Designing a minibinder for a winged helix-turn-helix protein

The surface this binder covers is a patch of nonpolar side chains, largely on helices, with charged and polar residues around its rim and the chain's C-terminal tail alongside. It belongs to a winged helix-turn-helix DNA-binding protein from Micrococcales.

Target sequence: MSQTNREIADKIAAAIFRSGRSLNSVATESGIPRTTFQRKINGTTPWTVEELAAVGDVLGVKPSSFLPDRFALAEAS

Starting minibinder, 88 residues: SEEEFQAAFDRLREKIEKAKNPEIKKILELLLKILKKLKEGGDPKIAKIFAKHPEMAPFIIIDLADNSDDPEIREIAAEALARLEAAQ

The predicted pose of the binder on its target:
Amino acid sequence: MSQTNREIADKIAAAIFRSGRSLNSVATESGIPRTTFQRKINGTTPWTVEELAAVGDVLGVKPSSFLPDRFALAEAS
Amino acid sequence: SEEEFQAAFDRLREKIEKAKNPEIKKILELLLKILKKLKEGGDPKIAKIFAKHPEMAPFIIIDLADNSDDPEIREIAAEALARLEAAQ
Repeated sequence: MSQTNREIADKIAAAIFRSGRSLNSVATESGIPRTTFQRKINGTTPWTVEELAAVGDVLGVKPSSFLPDRFALAEAS
Repeated sequence: SEEEFQAAFDRLREKIEKAKNPEIKKILELLLKILKKLKEGGDPKIAKIFAKHPEMAPFIIIDLADNSDDPEIREIAAEALARLEAAQ
């Protein structure tokens, strides 16, 4: 799970970078405390599904884009 | 909120019916069992997320296996997660 947490965090960090938003603004709009958000971005704390949905909504991207490909259900799309 | 559960159930039943891989079908059936228990408990948060983002089913399974306060839901989610990892 720690490799999974890091992969998710990396995908979210990349999405934030592409959006031009600061980490703090995304954390605030997602309802996640800034220090918690930093730990999750560093990959040391797992993301909840609610947090992933909230971040995706803030960034205007599908939260599924944060999922490593190995967890995709073959028939989900 | 009742509509959110119903939308989630309809989406999930459709995916189960269309599933070609019996292991994927089993995983989705376990998720359906979880959603029914969440409805009984009156907690629509997961159903709302699934109805809007059904492709997040693996995240839902991972989250509930780790974090659910209901030990029966944790057990069902843990089985679904084990099957998901084995199906890779």

Every structure and outcome here comes from computation, and none from measurement. Each variant is made from the reference, meaning the best design so far, and is compared with it. The starting design is the first reference, and changes are always to the binder.

1. Would the A87L variant bind the target more weakly than the reference, or more strongly? Probably neither; the predictions are roughly equal. Binder A87, in helix 5, has no steady target contact, and the longer leucine only grazes target L73, presumably burying little surface. Elsewhere, the salt bridge from binder K52 to target D57 disappears. The change is not kept.

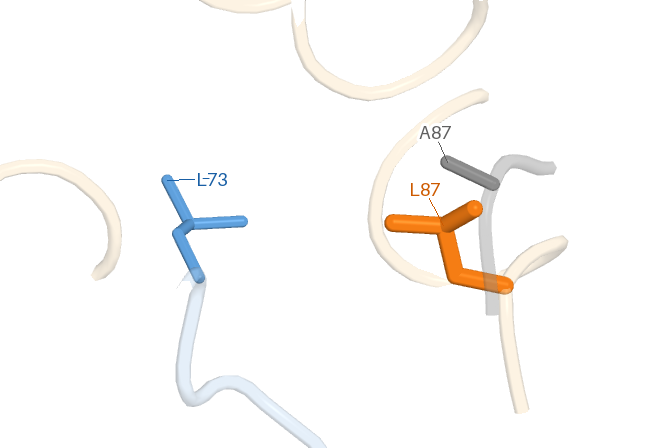
A87L beside target L73, with the old side chain gray, the new one orange and the target blue. These views use one predicted model apiece and draw its polar contacts as dashes; the description keeps to bonds found in a majority of the models.

2. Is P58G/I62Y something I'd regret ordering? No, it greatly improves predicted binding. In binder helix 4, P58 rests on target L67, F71 and L73, whereas glycine only brushes F71 and L73. Tyrosine keeps the contact of I62 with target F71 and extends to T4. Binder I27, I46 and I49 gain contacts with target L73, V49 and A53, respectively, though binder L84 leaves F71. Removing proline may let the helix settle while the ring covers more surface, but neither change can be credited alone. This variant becomes the reference.

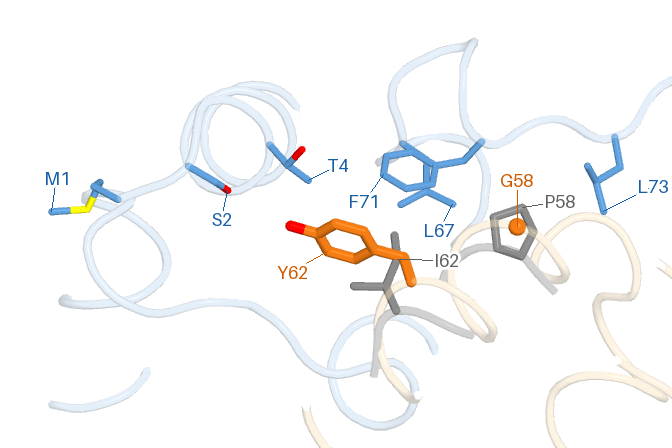
P58G/I62Y with target M1, S2, T4, L67, F71 and L73.

3. I need a binder at least as good as the reference. Does F59L/D66N clear that bar? No, it is predicted to fall far short. Binder F59, in helix 4, sits among target I8, V49, L52, L67 and F71. Leucine holds only L52 and L67, suggesting that it underfills this nonpolar pocket. Binder N66 reaches target P46, where D66 has no steady partner, but the binder's backbone hydrogen bonds to target E75 vanish. The reference stays.

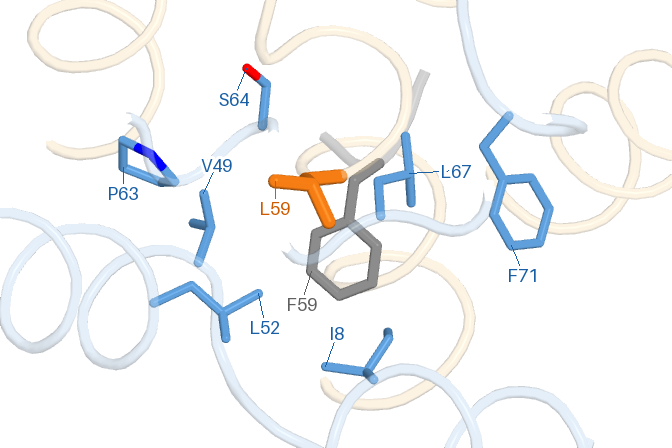
F59L among target I8, V49, L52, L67 and F71.

4. Gain, loss or no change from F59V/Q88R? A predicted loss. Valine still meets target V49, L67 and F71, but seems too short to reach I8 and L52 as the ring does. At the binder's C-terminus, arginine stays against target R70 without the hydrogen bond that Q88 makes to its backbone. A new hydrogen bond from binder H53 to target D57 apparently fails to compensate, and both changes are dropped.

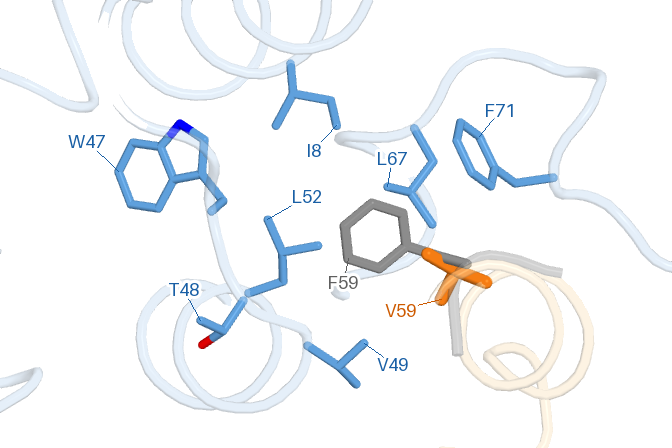
F59V with target I8, V49, L52, L67 and F71.

5. Does binding survive N21L/I49V intact? Yes, it is modelled as about the same. In binder helix 3, valine covers target V49, E50 and A53 just as isoleucine does. Binder loop residue 21 trades its backbone hydrogen bond to target E75 for a glancing contact with A76. Meanwhile, binder K45 meets target E50 and binder H53 hydrogen-bonds to target D57, so small gains and losses may cancel. The reference is unchanged.

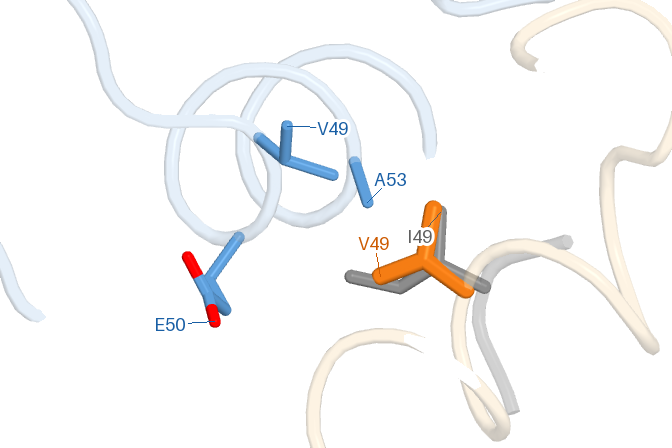
I49V beside target V49, E50 and A53.

6. How does binding shift, if at all, with N21D/F59I? The prediction shifts sharply downward. Isoleucine retains target L52 and L67 but gives up the ring's contacts with I8, V49 and F71, so being nonpolar seems insufficient here. In the binder loop, D21 has no steady partner, and the backbone hydrogen bonds from positions 20 and 21 to target E75 are gone. Neither change is carried forward.

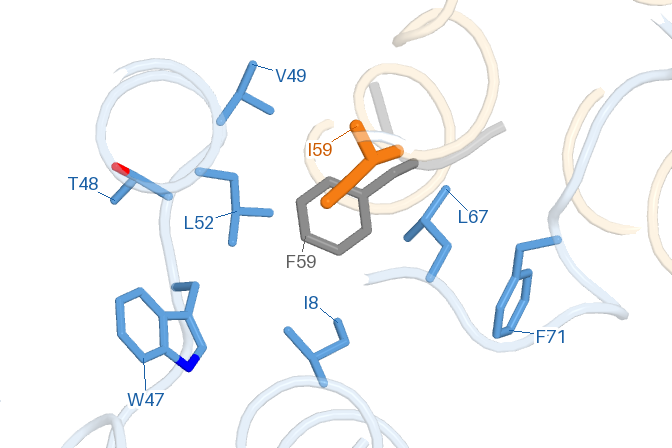
F59I among target I8, V49, L52, L67 and F71.

7. Would F59D/I60H bind more weakly than the reference, or more strongly? Much more weakly, the prediction says. In the reference, binder F59 occupies the nonpolar pocket and its neighbor I60 leans on target V49. The variant cannot be placed reliably on the target, so its contacts are unknown. Burying a charged aspartate among nonpolar side chains is probably costly, and histidine adds further polarity. The pair is discarded.

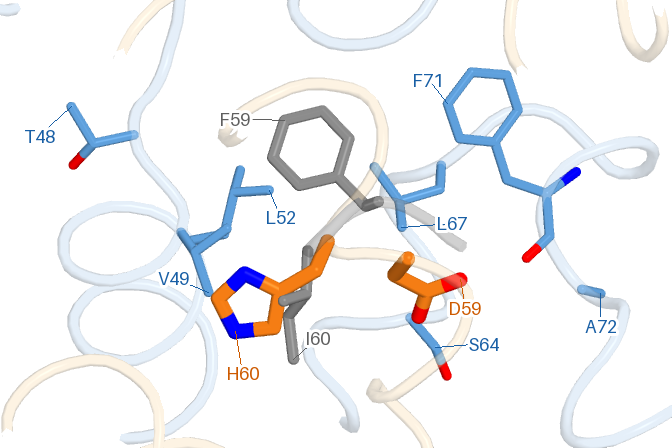
F59D/I60H with target T48, V49, L52, L67 and F71.

8. Would I regret ordering E4L, as far as binding goes? No, computed binding improves. Position 4 lies in binder helix 1, and neither glutamate nor leucine has a steady target contact there. The contacts do not explain the gain, although an effect on the binder's own fold is possible. E4L joins P58G/I62Y in the reference.

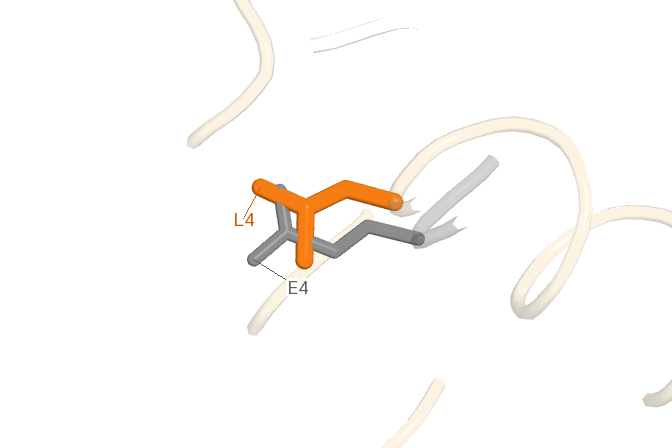
E4L, with no target residue near enough to draw.

9. Does E55R/A57F clear the bar set by the reference? No, its predicted binding is far weaker. In binder helix 4, E55 lies against target S64 and A57 skims L73. Both replacements engage target E75 instead, arginine through a salt bridge. Binder I27 and L84 lose target L73, and binder I46 loses target V49. An exposed charge pair on the tail may be poor payment for that nonpolar packing. The reference stands.

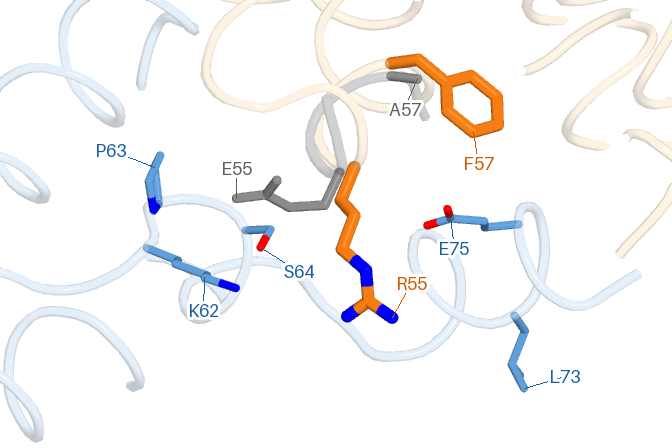
E55R/A57F with target K62, P63, S64, L73 and E75.

10. Gain, loss or no change from E55R/F59I? A large computed loss. Arginine gives up the glutamate's contact with target S64 and sits near target K62, where the positive charges should repel. Isoleucine touches target V49, L67 and F71 but misses I8 and L52, and binder Y62 loses target T4. Both repulsion and a poorly filled pocket could contribute. Neither change is kept.

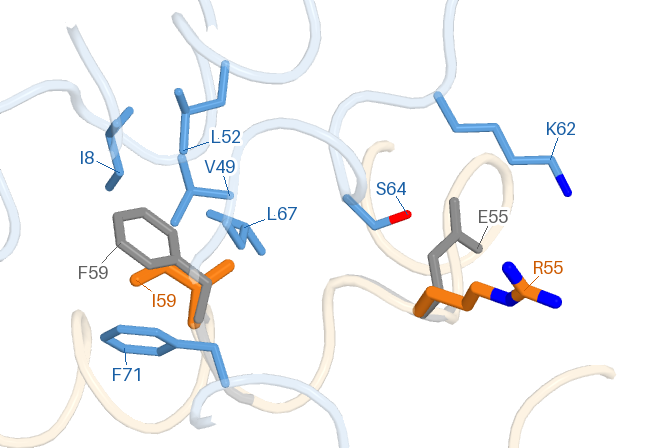
E55R/F59I with target I8, V49, L52, K62, S64, L67 and F71.

11. Does binding survive L28E/F59M intact? No, it is predicted to weaken greatly. Methionine keeps the ring's contacts except target I8, but a flexible chain may fill the pocket less snugly than a flat ring. In binder helix 2, position 28 only grazes target L73 before and after, though a charge there might disturb the binder's own packing. The modest contact differences do not fully explain so large a drop. The pair is set aside.

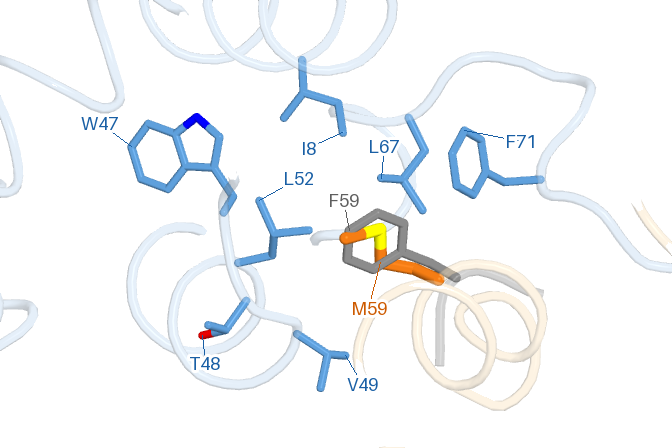
F59M among target I8, V49, L52, L67 and F71.

12. Can you tell me how binding shifts, if at all, with E55Q/F59V? It shifts far downward in the model. Binder E55 and F59 normally meet target S64 and the pocket, respectively, but this variant has no dependable arrangement from which to read new contacts. The result fits a need for the ring at 59, though removing the charge at 55 may also matter. The reference remains.

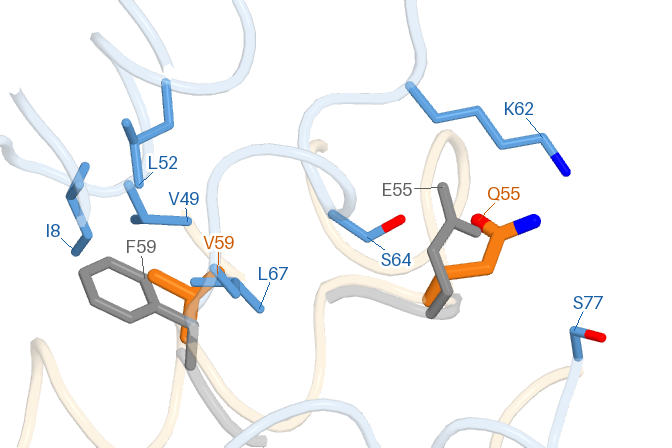
E55Q/F59V with target I8, V49, L52, K62, S64 and L67.

13. Would N21D alone bind more weakly than the reference, or more strongly? Probably neither; computed binding is roughly equal. Aspartate preserves the backbone hydrogen bond from this binder loop position to target E75, a kind of bond that needs no particular side chain. This points to F59I as the likely cause of the loss in variant 6, although that variant lacks E4L. N21D is not adopted.

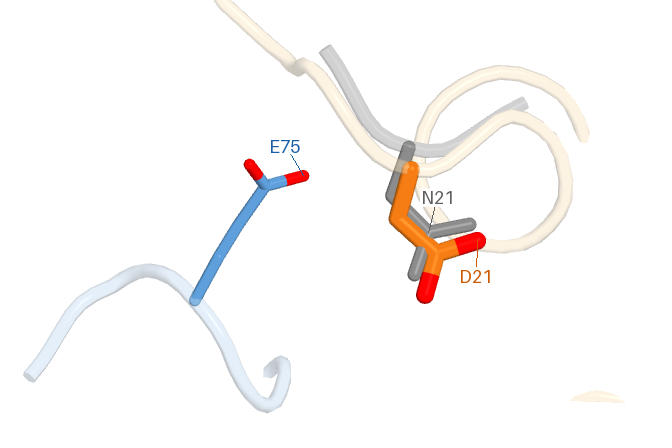
N21D beside target E75.

14. Is E55M/M56A something I'd regret ordering? Probably; predicted binding gets much worse. Binder M56, in helix 4, spreads across target L52, P63, S64 and L67, while E55 touches target S64. The model finds no trustworthy placement for the variant. Alanine is presumably too small to cover that stretch, and a methionine one position earlier would point elsewhere, but the two effects are not separated. Both changes are dropped.

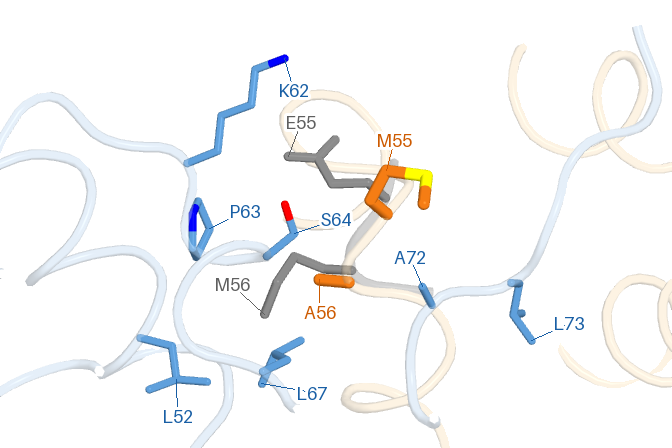
E55M/M56A with target L52, K62, P63, S64 and L67.

15. I need to match the reference at least. Does F59Y/I60L manage that? No, it is expected to fall short. Tyrosine keeps the phenylalanine's partners, adds target W47 and hydrogen-bonds to its backbone. Leucine, like binder I60, rests on target V49, although binder I46 loses that residue. The added contacts do not explain the loss; the cost of burying a hydroxyl or the altered shape at 60 might. The reference stays.

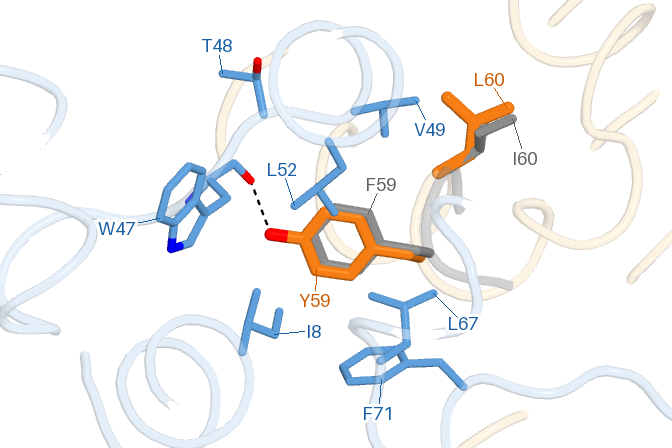
F59Y/I60L with target I8, W47, V49, L52, L67 and F71.

16. Gain, loss or no change from K20E/I27P? A loss, by prediction. Binder loop residue K20 makes a backbone hydrogen bond to target E75, and I27 in binder helix 2 lies against target L73. Neither replacement holds a steady contact. Glutamate may be repelled by E75, and proline may distort the helix, so either could loosen the hold on the target's tail. Neither is kept.

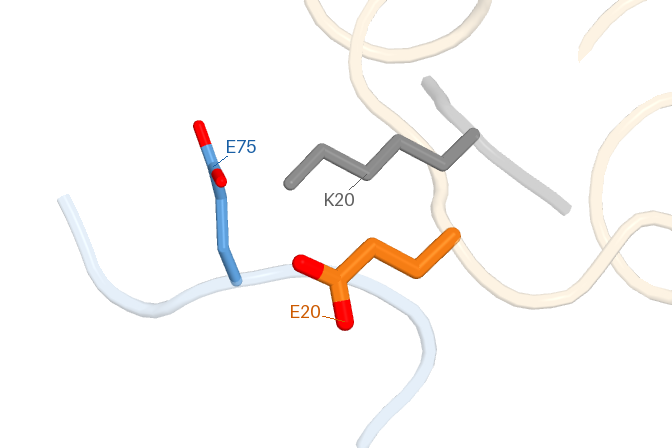
K20E beside target E75.

17. Does binding survive H53D/A87L intact? Yes, and it is predicted to improve. Binder H53, in the loop before helix 4, touches target P63. Aspartate contacts target K62, P63 and S64, hydrogen-bonding to both the backbone and side chain of S64. A carboxylate suits this start of a target helix, where backbone NH groups are free. Binder K45 also gains a salt bridge to target E50. Binder position 87 has no steady contact before or after, and A87L alone is neutral in variant 1, so H53D is the likelier cause. Both enter the reference.

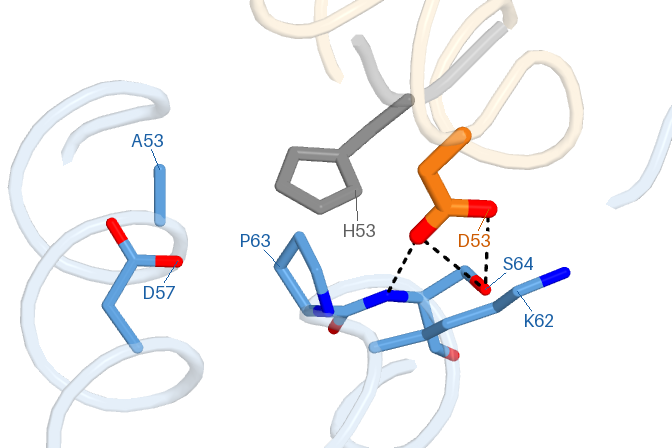
H53D with target A53, D57, K62, P63 and S64.

18. How does binding shift, if at all, with I27Y/I60L? Modelled binding shifts steeply downward. Tyrosine keeps the isoleucine's contact with target L73, but binder K20 and N21 lose their backbone hydrogen bonds to target E75, perhaps because the bulkier ring displaces the tail. Leucine at 60 only skims target V49, against which isoleucine sits firmly. Either change could be responsible, and both are left out.

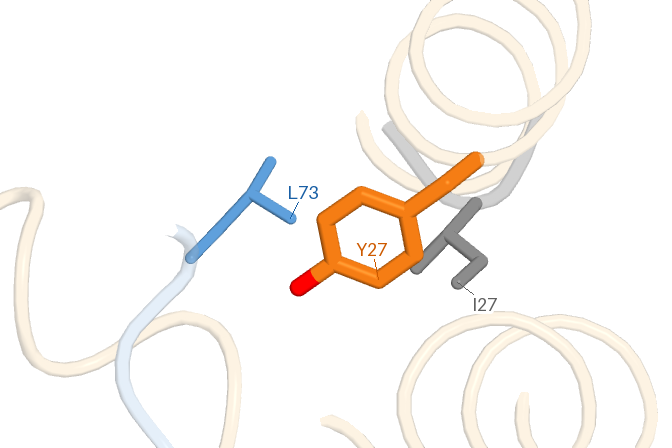
I27Y beside target L73.

19. Would I60E bind more weakly than the reference, or more strongly? Much more weakly, according to the prediction. Binder I60 covers target V49, whereas glutamate hydrogen-bonds to target S2, with the binder docked differently. A charge is probably unwelcome against the valine, and the new bond accompanies a rearranged interface. The change is rejected.

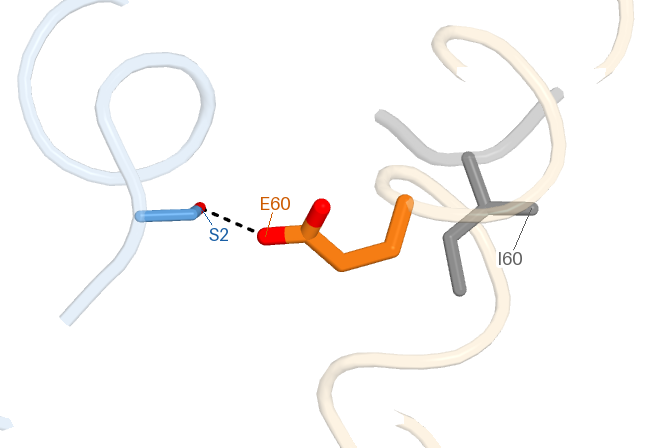
I60E near target S2, with the old binder laid onto the new pose.

The best design overall is variant 17, which carries E4L/H53D/P58G/I62Y/A87L. It is predicted to bind far better than the starting design, and its interface is modelled with confidence.

Final sequence: SEELFQAAFDRLREKIEKAKNPEIKKILELLLKILKKLKEGGDPKIAKIFAKDPEMAGFIIYDLADNSDDPEIREIAAEALARLEALQ

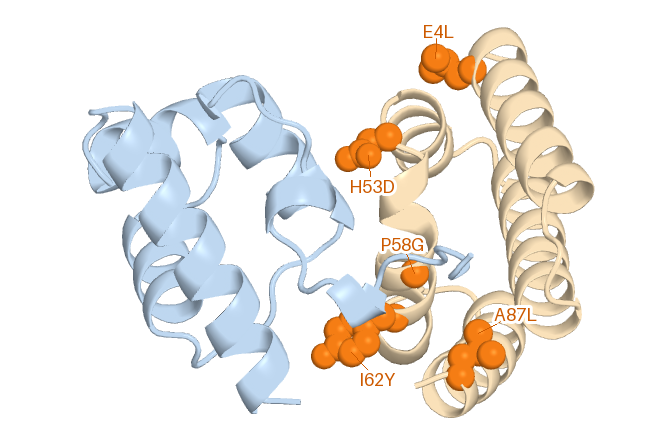
The final complex, with the target pale blue, the binder pale orange and side chains that differ from the start as orange spheres.

The predictions favor a binder whose helix 4 lays nonpolar side chains across the target's central patch. Phenylalanine at 59 fills the pocket lined by target I8, V49, L52, L67 and F71. Every variant replacing it fares worse, even with tyrosine, although each also carries a second change. Around it, the favored residues are methionine at 56 against target L52 and P63, isoleucine at 60 against target V49, and tyrosine at 62 against target T4 and F71, paired with glycine at 58.

At the rim, the predictions favor aspartate at binder position 53 to hydrogen-bond with target S64, isoleucine at 27 against target L73, and a loop at 20 and 21 that keeps its backbone bonds to target E75. Binder position 21 tolerates aspartate, 49 appears to accept valine, and leucine at 4 helps for reasons the contacts do not reveal. They argue against a charge at 59 or 60, smaller side chains at 56 or 59, proline or a bulky ring at 27, and giving up nonpolar packing for a salt bridge at the edge.